# Substitutions in a minibinder against a DksA/TraR zinc finger protein

A lone methionine, set in a loop, stood out at a site otherwise rich in glutamate. The site belonged to the target, a DksA/TraR C4-type zinc finger domain-containing protein from the Patescibacteria group, and the starting design was a helical minibinder of 90 residues.

Target sequence, possibly one domain of the protein: MNDYTKYKKALDTEFENLGKELSKLGIQNIEDPSSWDVKNPEMDIMGADENEVADRSEEIQIDSIILNELTVRYNNVVRALRKLKDGTYGMCEIDGKPIEEDRLQANPSARTCMEHVEQEQV

Starting binder: MTIEELAEAMGMSEEELRRIIEKARRAYREGRPSNFAYIVLQLVRLLERPESGNAIALYQDLLTLLIINGSERARRKAKELLAEIRRERQ

This is the structural model for those sequences.
């Protein structure tokens, strides 16, 4: 059995940093903490001219994409911390085999091996 | 891809990226690599040996680490690259 406890500190650090980044982009839903909403774009464009509105619209679209990607990773970090506690960490959810070390080092919250990444569910 | 092309993609000079690579290699030699050091060295590895395996997934993982751990310049570029990858996959 592989020793995955070295990822506990990385996951704790990532949880904290993801929370900070998500708070910059959105607001956590009180009734569903796994969900984050993009911050009020209406205030961001108050008083803006036409060029500023177009630039902000593109920025909001990028922020929305990033918010979604970071939300998935945030929720996967919570799941991974639970798996460390339960002793089920490090196994691909699709085929049950160990996840590649390179993948876990880059993403300790990974749920699948690289072969099955497209089948990863939220 | 070359080190110059990677530096351009990350929005920094080649000299700046080389300094970061050396700092990351030093951290490994001293036995205390950070997540950022890991990111940098894996990106260099991708440059030197194009891949067996799903390099896109590893690249996306590394971009996300840059978003949460990188400098403001690197973070901004990583966000643009990740958003581009996400749009192409839709």

All structures and binding effects described here were predicted by computation, and none is an experimental finding. At each step, a script made several substitutions in the parent, meaning the best design so far. Substitutions always refer to binder residues.

## Step 1: L58F, D61P, L62I and R86Y

L58F, D61P and L62I fell in helix 4, and R86Y in helix 5. The starting design could not be placed reliably on the target, so what its residues touched was unknown. Predicted binding after these substitutions was weaker. The variant could not be placed either, but proline lacks a backbone amide hydrogen and may have disrupted helix 4.

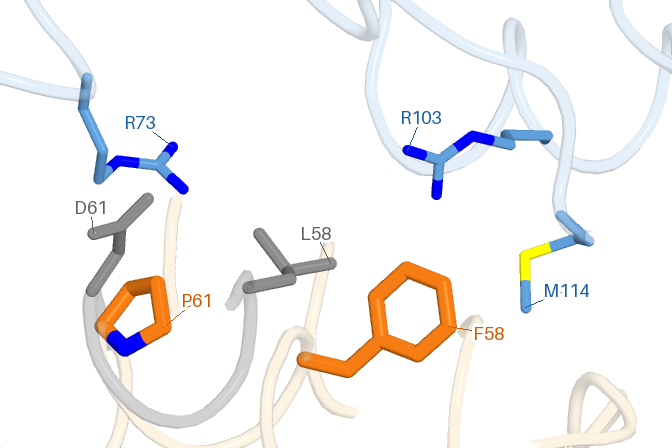
D61P and L58F near target R73, R103 and M114, with the parent laid onto the variant's pose, old side chains in gray, new ones in orange and target residues in blue. Each close-up shows one of several predicted models, with close polar atoms joined by dashes; the description keeps to bonds found in a majority of the models.

## Step 2: Y38F, L58A, I68L and K79P

Y38F removed a hydroxyl from helix 3, L58A and I68L reshaped aliphatic side chains in helix 4, and K79P put proline in helix 5. With the parent as the baseline, the set lowered computed affinity. No dependable binding geometry emerged. The proline could have distorted its helix, although its effect was not isolated.

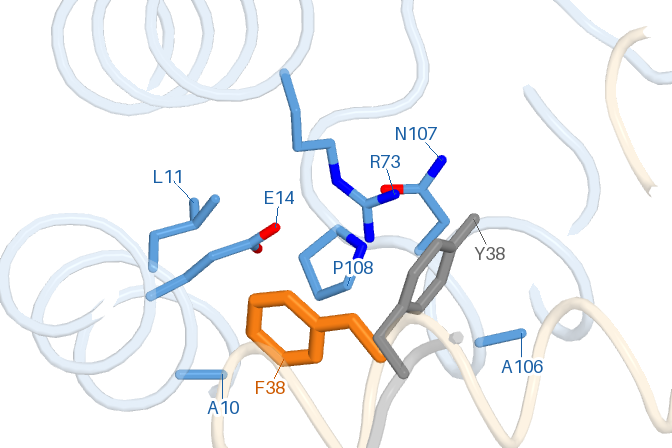
Y38F near target E14, R73, A106 and N107, with the parent overlaid on the variant's pose.

## Step 3: D61K, I68E and A83I

In helix 4, D61K reversed a charge and I68E introduced one, while A83I added bulk to helix 5. In this variant, the binder's modelled hold on the target was weaker. Its placement was uncertain, leaving no contacts to explain the loss.

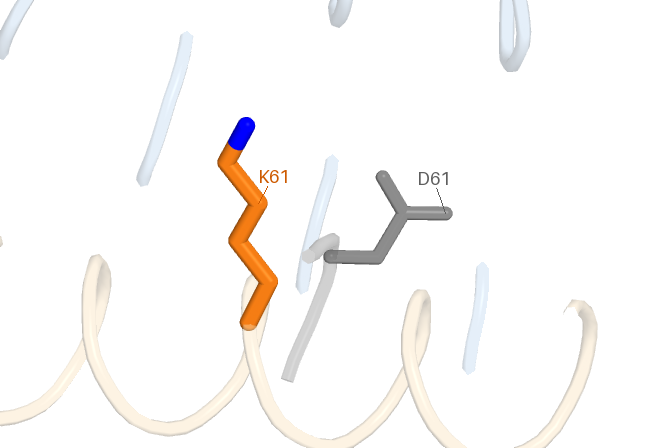
D61K, with the parent overlaid on the variant's pose and no target residue near enough to draw.

## Step 4: Y38F, I67L, K79R and R89I

Conservative substitutions in helices 3, 4 and 5 (Y38F, I67L and K79R) accompanied R89I, which removed a charge near the C-terminus. Predicted binding came out weaker than for the parent. With neither complex well defined, the cause remained open.

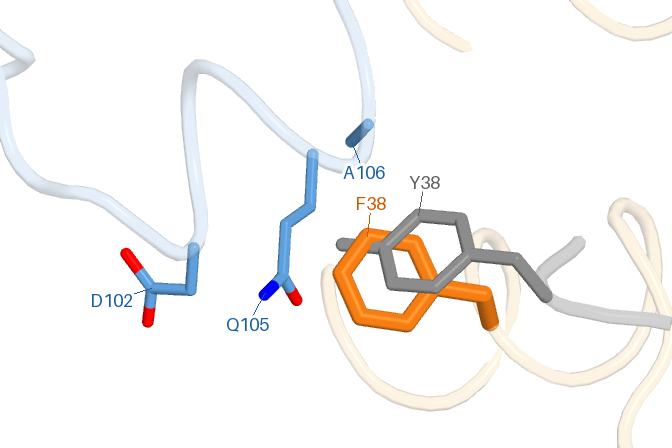
Y38F beside target D102, Q105 and A106.

## Step 5: L65M, I68V, A83F and R89L

L65M and I68V exchanged hydrophobic residues in helix 4, and A83F and R89L made helix 5 more hydrophobic. Against the target, they made for a worse binder in the prediction. The added nonpolar surface brought no settled way of binding.

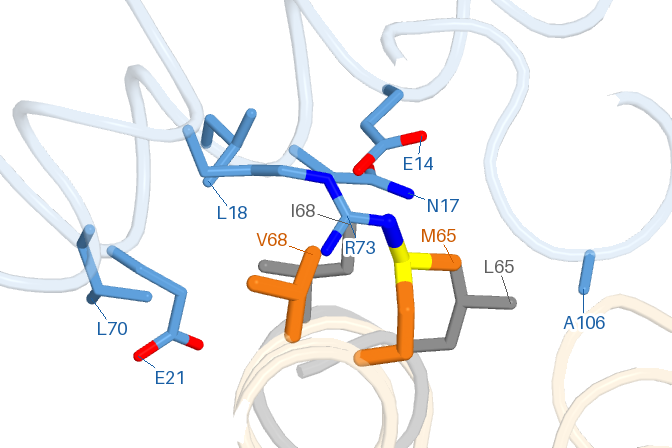
I68V and L65M with target N17, L18, E21, L70 and R73.

## Step 6: Y38I, N54V and R89Y

Y38I replaced an aromatic ring in helix 3, N54V a polar amide in a loop, and R89Y a charged group in helix 5. The combination was expected to leave the binder holding the target less tightly. The interface was too uncertain to suggest why.

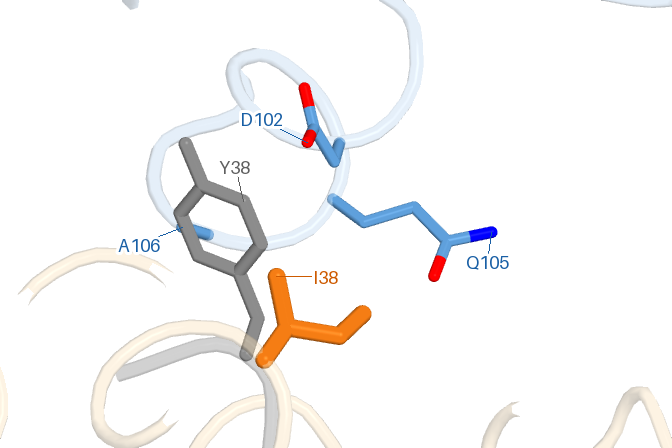
Y38I near target D102, Q105 and A106, with the parent superimposed on the variant's pose.

## Step 7: N54L, I67D and L82Q

N54L made the same loop position hydrophobic, while I67D in helix 4 and L82Q in helix 5 made hydrophobic positions polar. Computed binding after the change was weaker. Aspartate forms helices poorly and is costly to bury, which may have mattered, but there were no trustworthy contacts to check.

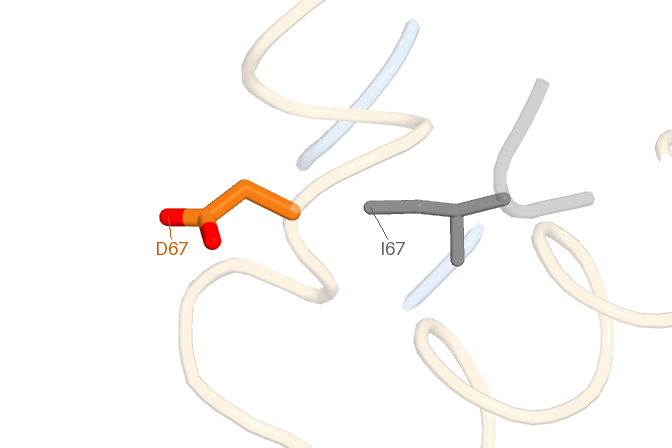
I67D, with the parent superimposed on the variant's pose and no target residue within drawing distance.

## Step 8: Y38F, L58K, I67G and A83L

Y38F was joined by L58K and I67G, which added a charge and removed a side chain in helix 4, and by A83L in helix 5. Relative to the parent, these lowered predicted affinity. Glycine may have loosened helix 4, though the variant's position on the target was unresolved. The starting design remained the parent.

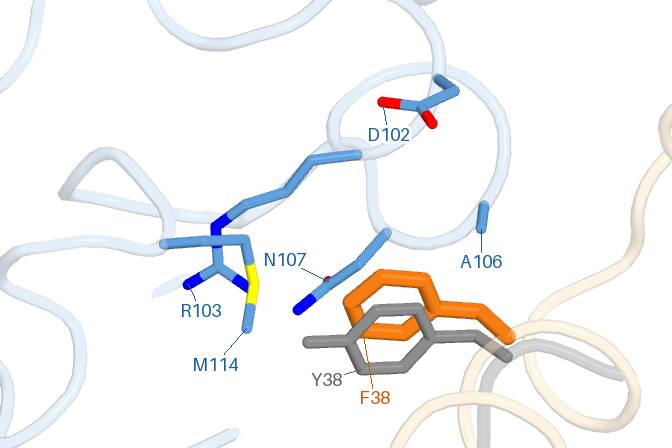
Y38F near target D102, R103, A106, N107 and M114, with the parent laid onto the variant's pose.

## Step 9: A24G, L65W, I68L and R86K

A24G fell in helix 2, L65W and I68L in helix 4, and R86K in helix 5, all at positions with unknown contacts. In this variant, the binder's predicted hold on the target was stronger, and it became the parent.

The binder now took up a definite position. Its L68 rested against target N17, L18 and E21, while K86 lay against target I65 and E69 and formed a salt bridge with the latter. Lysine plausibly suited this spot because its methylene groups can cover a nonpolar neighbour while its amine pairs with an acid. Binder G24 and W65 made no lasting contact. That pointed toward L68 and K86 without isolating either, and I68L had not been enough to rescue the step 2 variant.

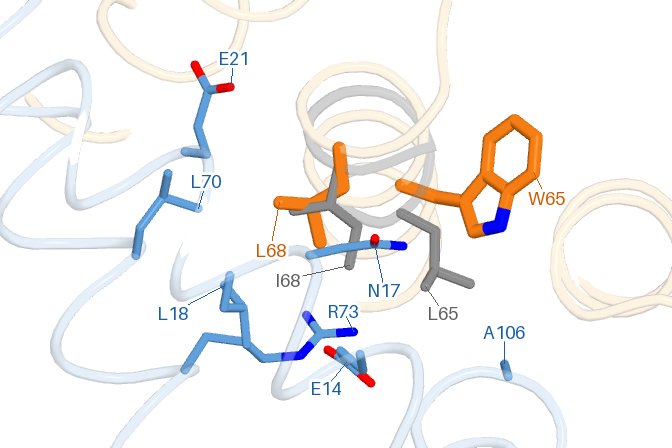
I68L and L65W with target E14, N17, L18, E21, L70 and R73.

## Step 10: Y38F, L82I and R87E

In the parent, Y38 of helix 3 leaned on target Q105. In helix 5, L82 met target I66 and E69, and R87 met target I65. With Y38F, L82I and R87E, computed binding came out far weaker than for the parent.

The variant lost its defined placement. R87E may have been repelled by the acidic target helix, and the β-branched I82 may have fitted less well than leucine.

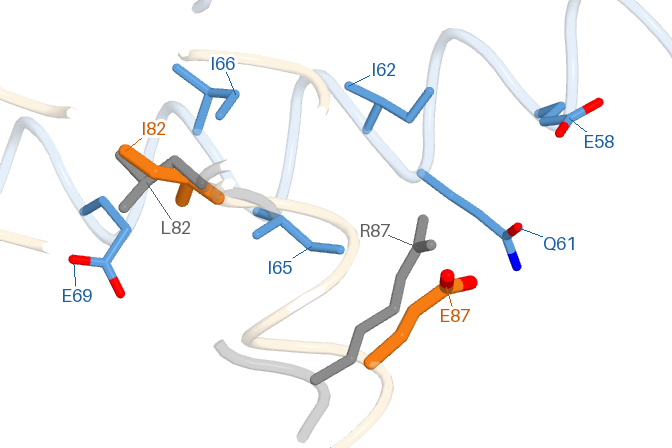
R87E and L82I with target E58, Q61, I62, I65, I66 and E69.

## Step 11: N54Q, D61F, K79P and K86S

The binder's loop residue N54 touched target M114. Binder D61, K79 and K86 formed salt bridges with target R73, E21 and E69, respectively, and also met target N107, I66 and I65. N54Q, D61F, K79P and K86S made for a far worse predicted binder.

No reliable complex remained. Removing these charge pairs together was a likely cause, perhaps compounded by proline within helix 5.

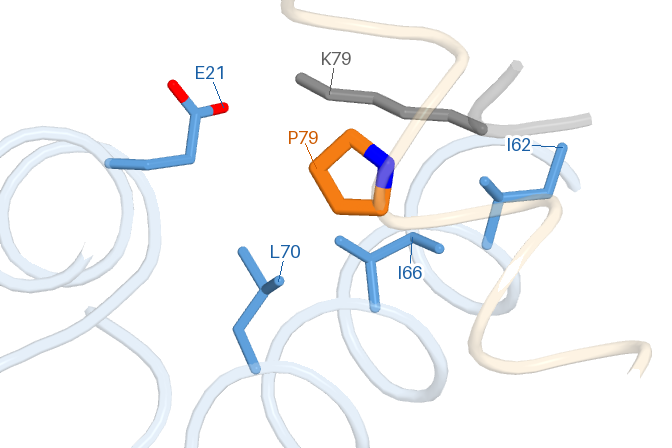
K79P near target E21, I62, I66 and L70, with the variant laid onto the parent's pose.

## Step 12: E22K, R29E and L58I

E22K and R29E reversed charges at helix 2 positions that had no regular contact with the target. L58I replaced a helix 4 leucine that only grazed target A106. Together they were expected to leave the binder holding the target much more tightly, and all were carried forward.

The new I58 packed against target M114, suggesting that isoleucine's shape suited the flexible, nonpolar methionine. Elsewhere, binder N35 gained a hydrogen bond to the backbone of target Q105, N54 reached target V117, and R87 paired with target E58. The whole interface may have seated better, though an indirect contribution from the charge reversals could not be excluded.

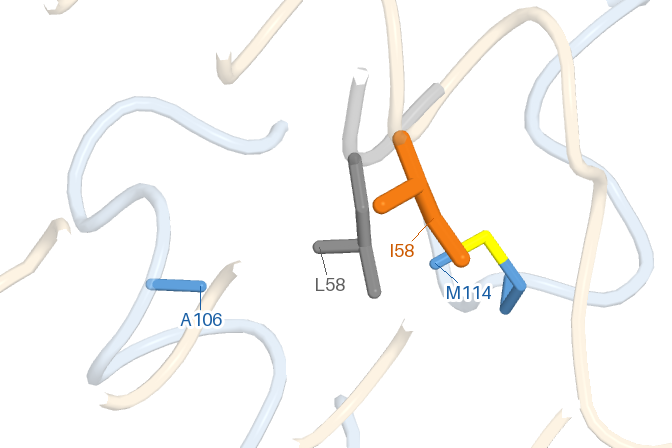
L58I beside target A106 and M114.

## Step 13: Q42R, R45F, R87K and R89Y

In helix 3, Q42 brushed target D102, R103, A106 and M114, and R45 formed a salt bridge with target D102. In helix 5, R87 engaged target E58 and I65, while R89 had no consistent partner. Predicted binding after Q42R, R45F, R87K and R89Y was much weaker.

R42 touched target D102, and K87 touched target Q61 and I65, but neither formed a salt bridge. F45 and Y89 found no stable contact. Binder N35 also lost its hydrogen bond to target Q105, and N54 lost its links to target V117 and E118. The original arginines had probably anchored the binder in a way that a shifted or shorter cation could not.

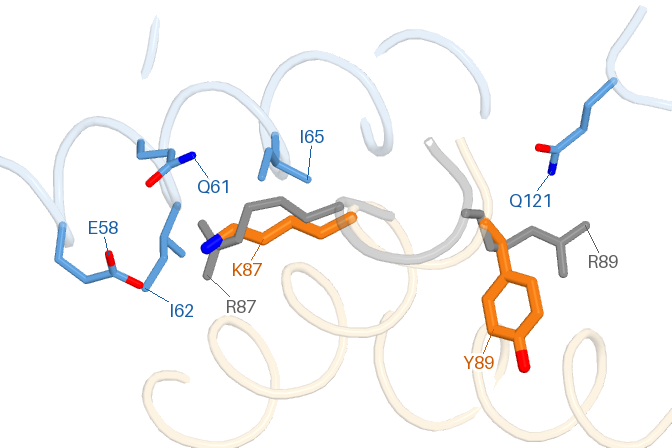
R87K and R89Y with target E58, Q61, I62, I65 and Q121.

## Step 14: L68V, K86R and R89E

L68V shortened the side chain lying on target N17 and L18, K86R restored arginine opposite target I65 and E69, and R89E reversed an unpaired charge. With the parent as the baseline, the set sharply lowered modelled affinity.

V68 and R86 kept the same partners and E89 had none, so the local contacts did not explain the loss. Elsewhere, binder I67 shifted from target E21 to L70, N54 lost its hydrogen bond to target E118, and R87 lost its salt bridge to target E58. An extra carboxylate near so acidic a surface may have contributed.

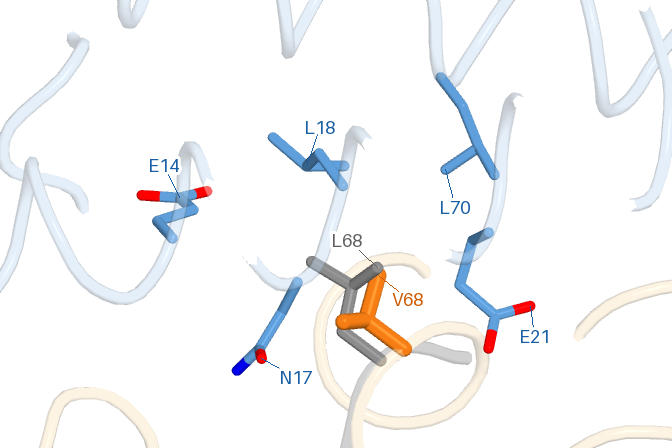
L68V with target E14, N17, L18, E21 and L70.

## Step 15: N35E, G53P and K86A

N35 in helix 3 hydrogen-bonded to the backbone of target Q105, loop residue G53 skimmed target M114, and K86 engaged target I65 and E69. In the N35E, G53P and K86A variant, the binder's computed hold on the target was far weaker.

Its position became uncertain. Glutamate cannot donate a hydrogen bond as asparagine can, proline restricts a loop, and alanine cannot form a salt bridge, so any of these might have been responsible.

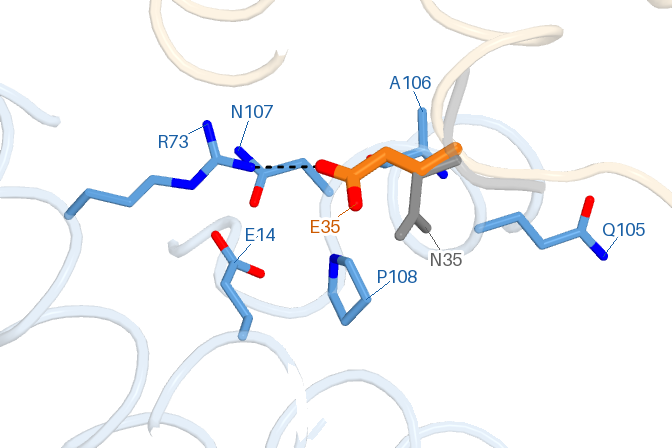
N35E with target Q105, A106, N107 and P108.

## Step 16: R25F, R75K, E80K and L81A

R25 in helix 2 and L81 in helix 5 had no persistent target contact. Also in helix 5, R75 sat near the like charge of target K24, and E80 lightly touched target I62. With R25F, R75K, E80K and L81A, predicted binding came out stronger than for the parent, and the set was kept.

K75 remained near target K24 but now formed a salt bridge with target E21, which may have offset the repulsion. K80 still only grazed target I62, and F25 and A81 found no regular partner. Binder L68 gained contact with target E14, and I67 moved from target E21 to L70. That move had also accompanied the loss in step 14, so the new salt bridge was a likelier explanation, though it was not tested alone.

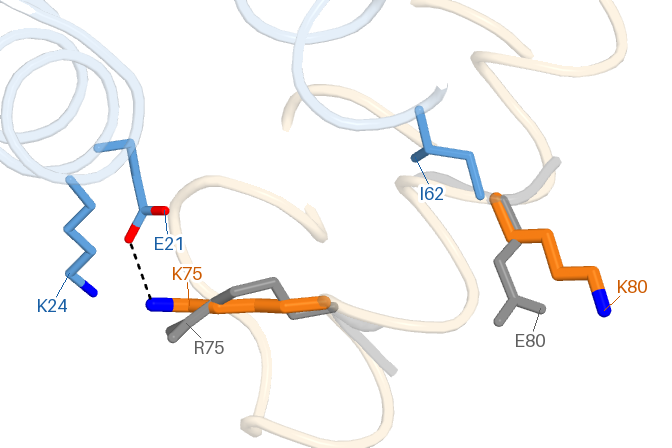
R75K and E80K with target E21, K24 and I62.

## The resulting design

The step 16 variant was the best overall, with a confidently modelled interface and far stronger predicted binding than the start. It combined A24G, L65W, I68L and R86K from step 9 and E22K, R29E and L58I from step 12 with R25F, R75K, E80K and L81A.

Final binder: MTIEELAEAMGMSEEELRRIIKKGFRAYEEGRPSNFAYIVLQLVRLLERPESGNAIAIYQDLLTWLILNGSERAKRKAKKALAEIKRERQ

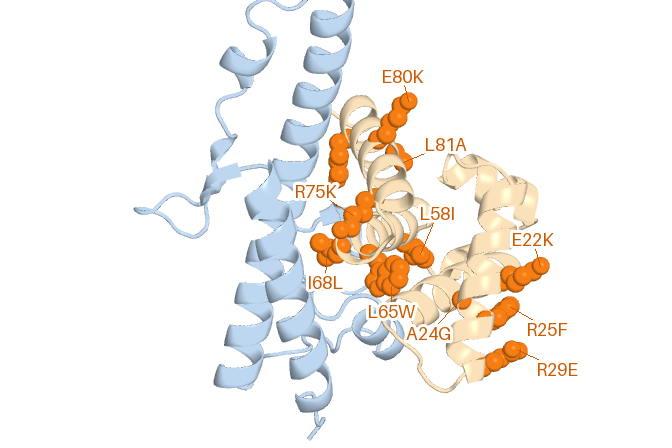
The whole final complex, with the target in pale blue, the binder in pale orange and side chains that differ from the start as orange spheres.

## What the predictions favored

The predictions favored a binder that met the target's acids with positive side chains: R45 at target D102, K75 and K79 at E21, K86 at E69, R87 at E58 and, in the final complex, R89 at E118. Binder D61 supplied the opposite pairing with target R73 and hydrogen-bonded to target N107. Small amides added further hydrogen bonds, from binder N35 to the backbone of target Q105 and from N54 to target E118.

Between these polar anchors, the favored side chains were mostly aliphatic. Binder I58 lay on target M114, L68 fitted against the target helix around L18, and I67, L82 and A83 covered the strip formed by target I62, I65, I66 and L70. The ring of binder Y38 rested on target Q105 and A106.

Because substitutions always came in groups, preferences at single positions remained inferences. Within that limit, the predictions argued against proline within helices 4 and 5, acids at binder positions 87 and 89, replacement of Y38, and removal of the charges at positions 45, 61, 79 and 86. They favored sets whose changes at the interface were mainly small adjustments of shape or reach, leaving isoleucine at binder position 58, leucine at 68, and lysine at 75 and 86.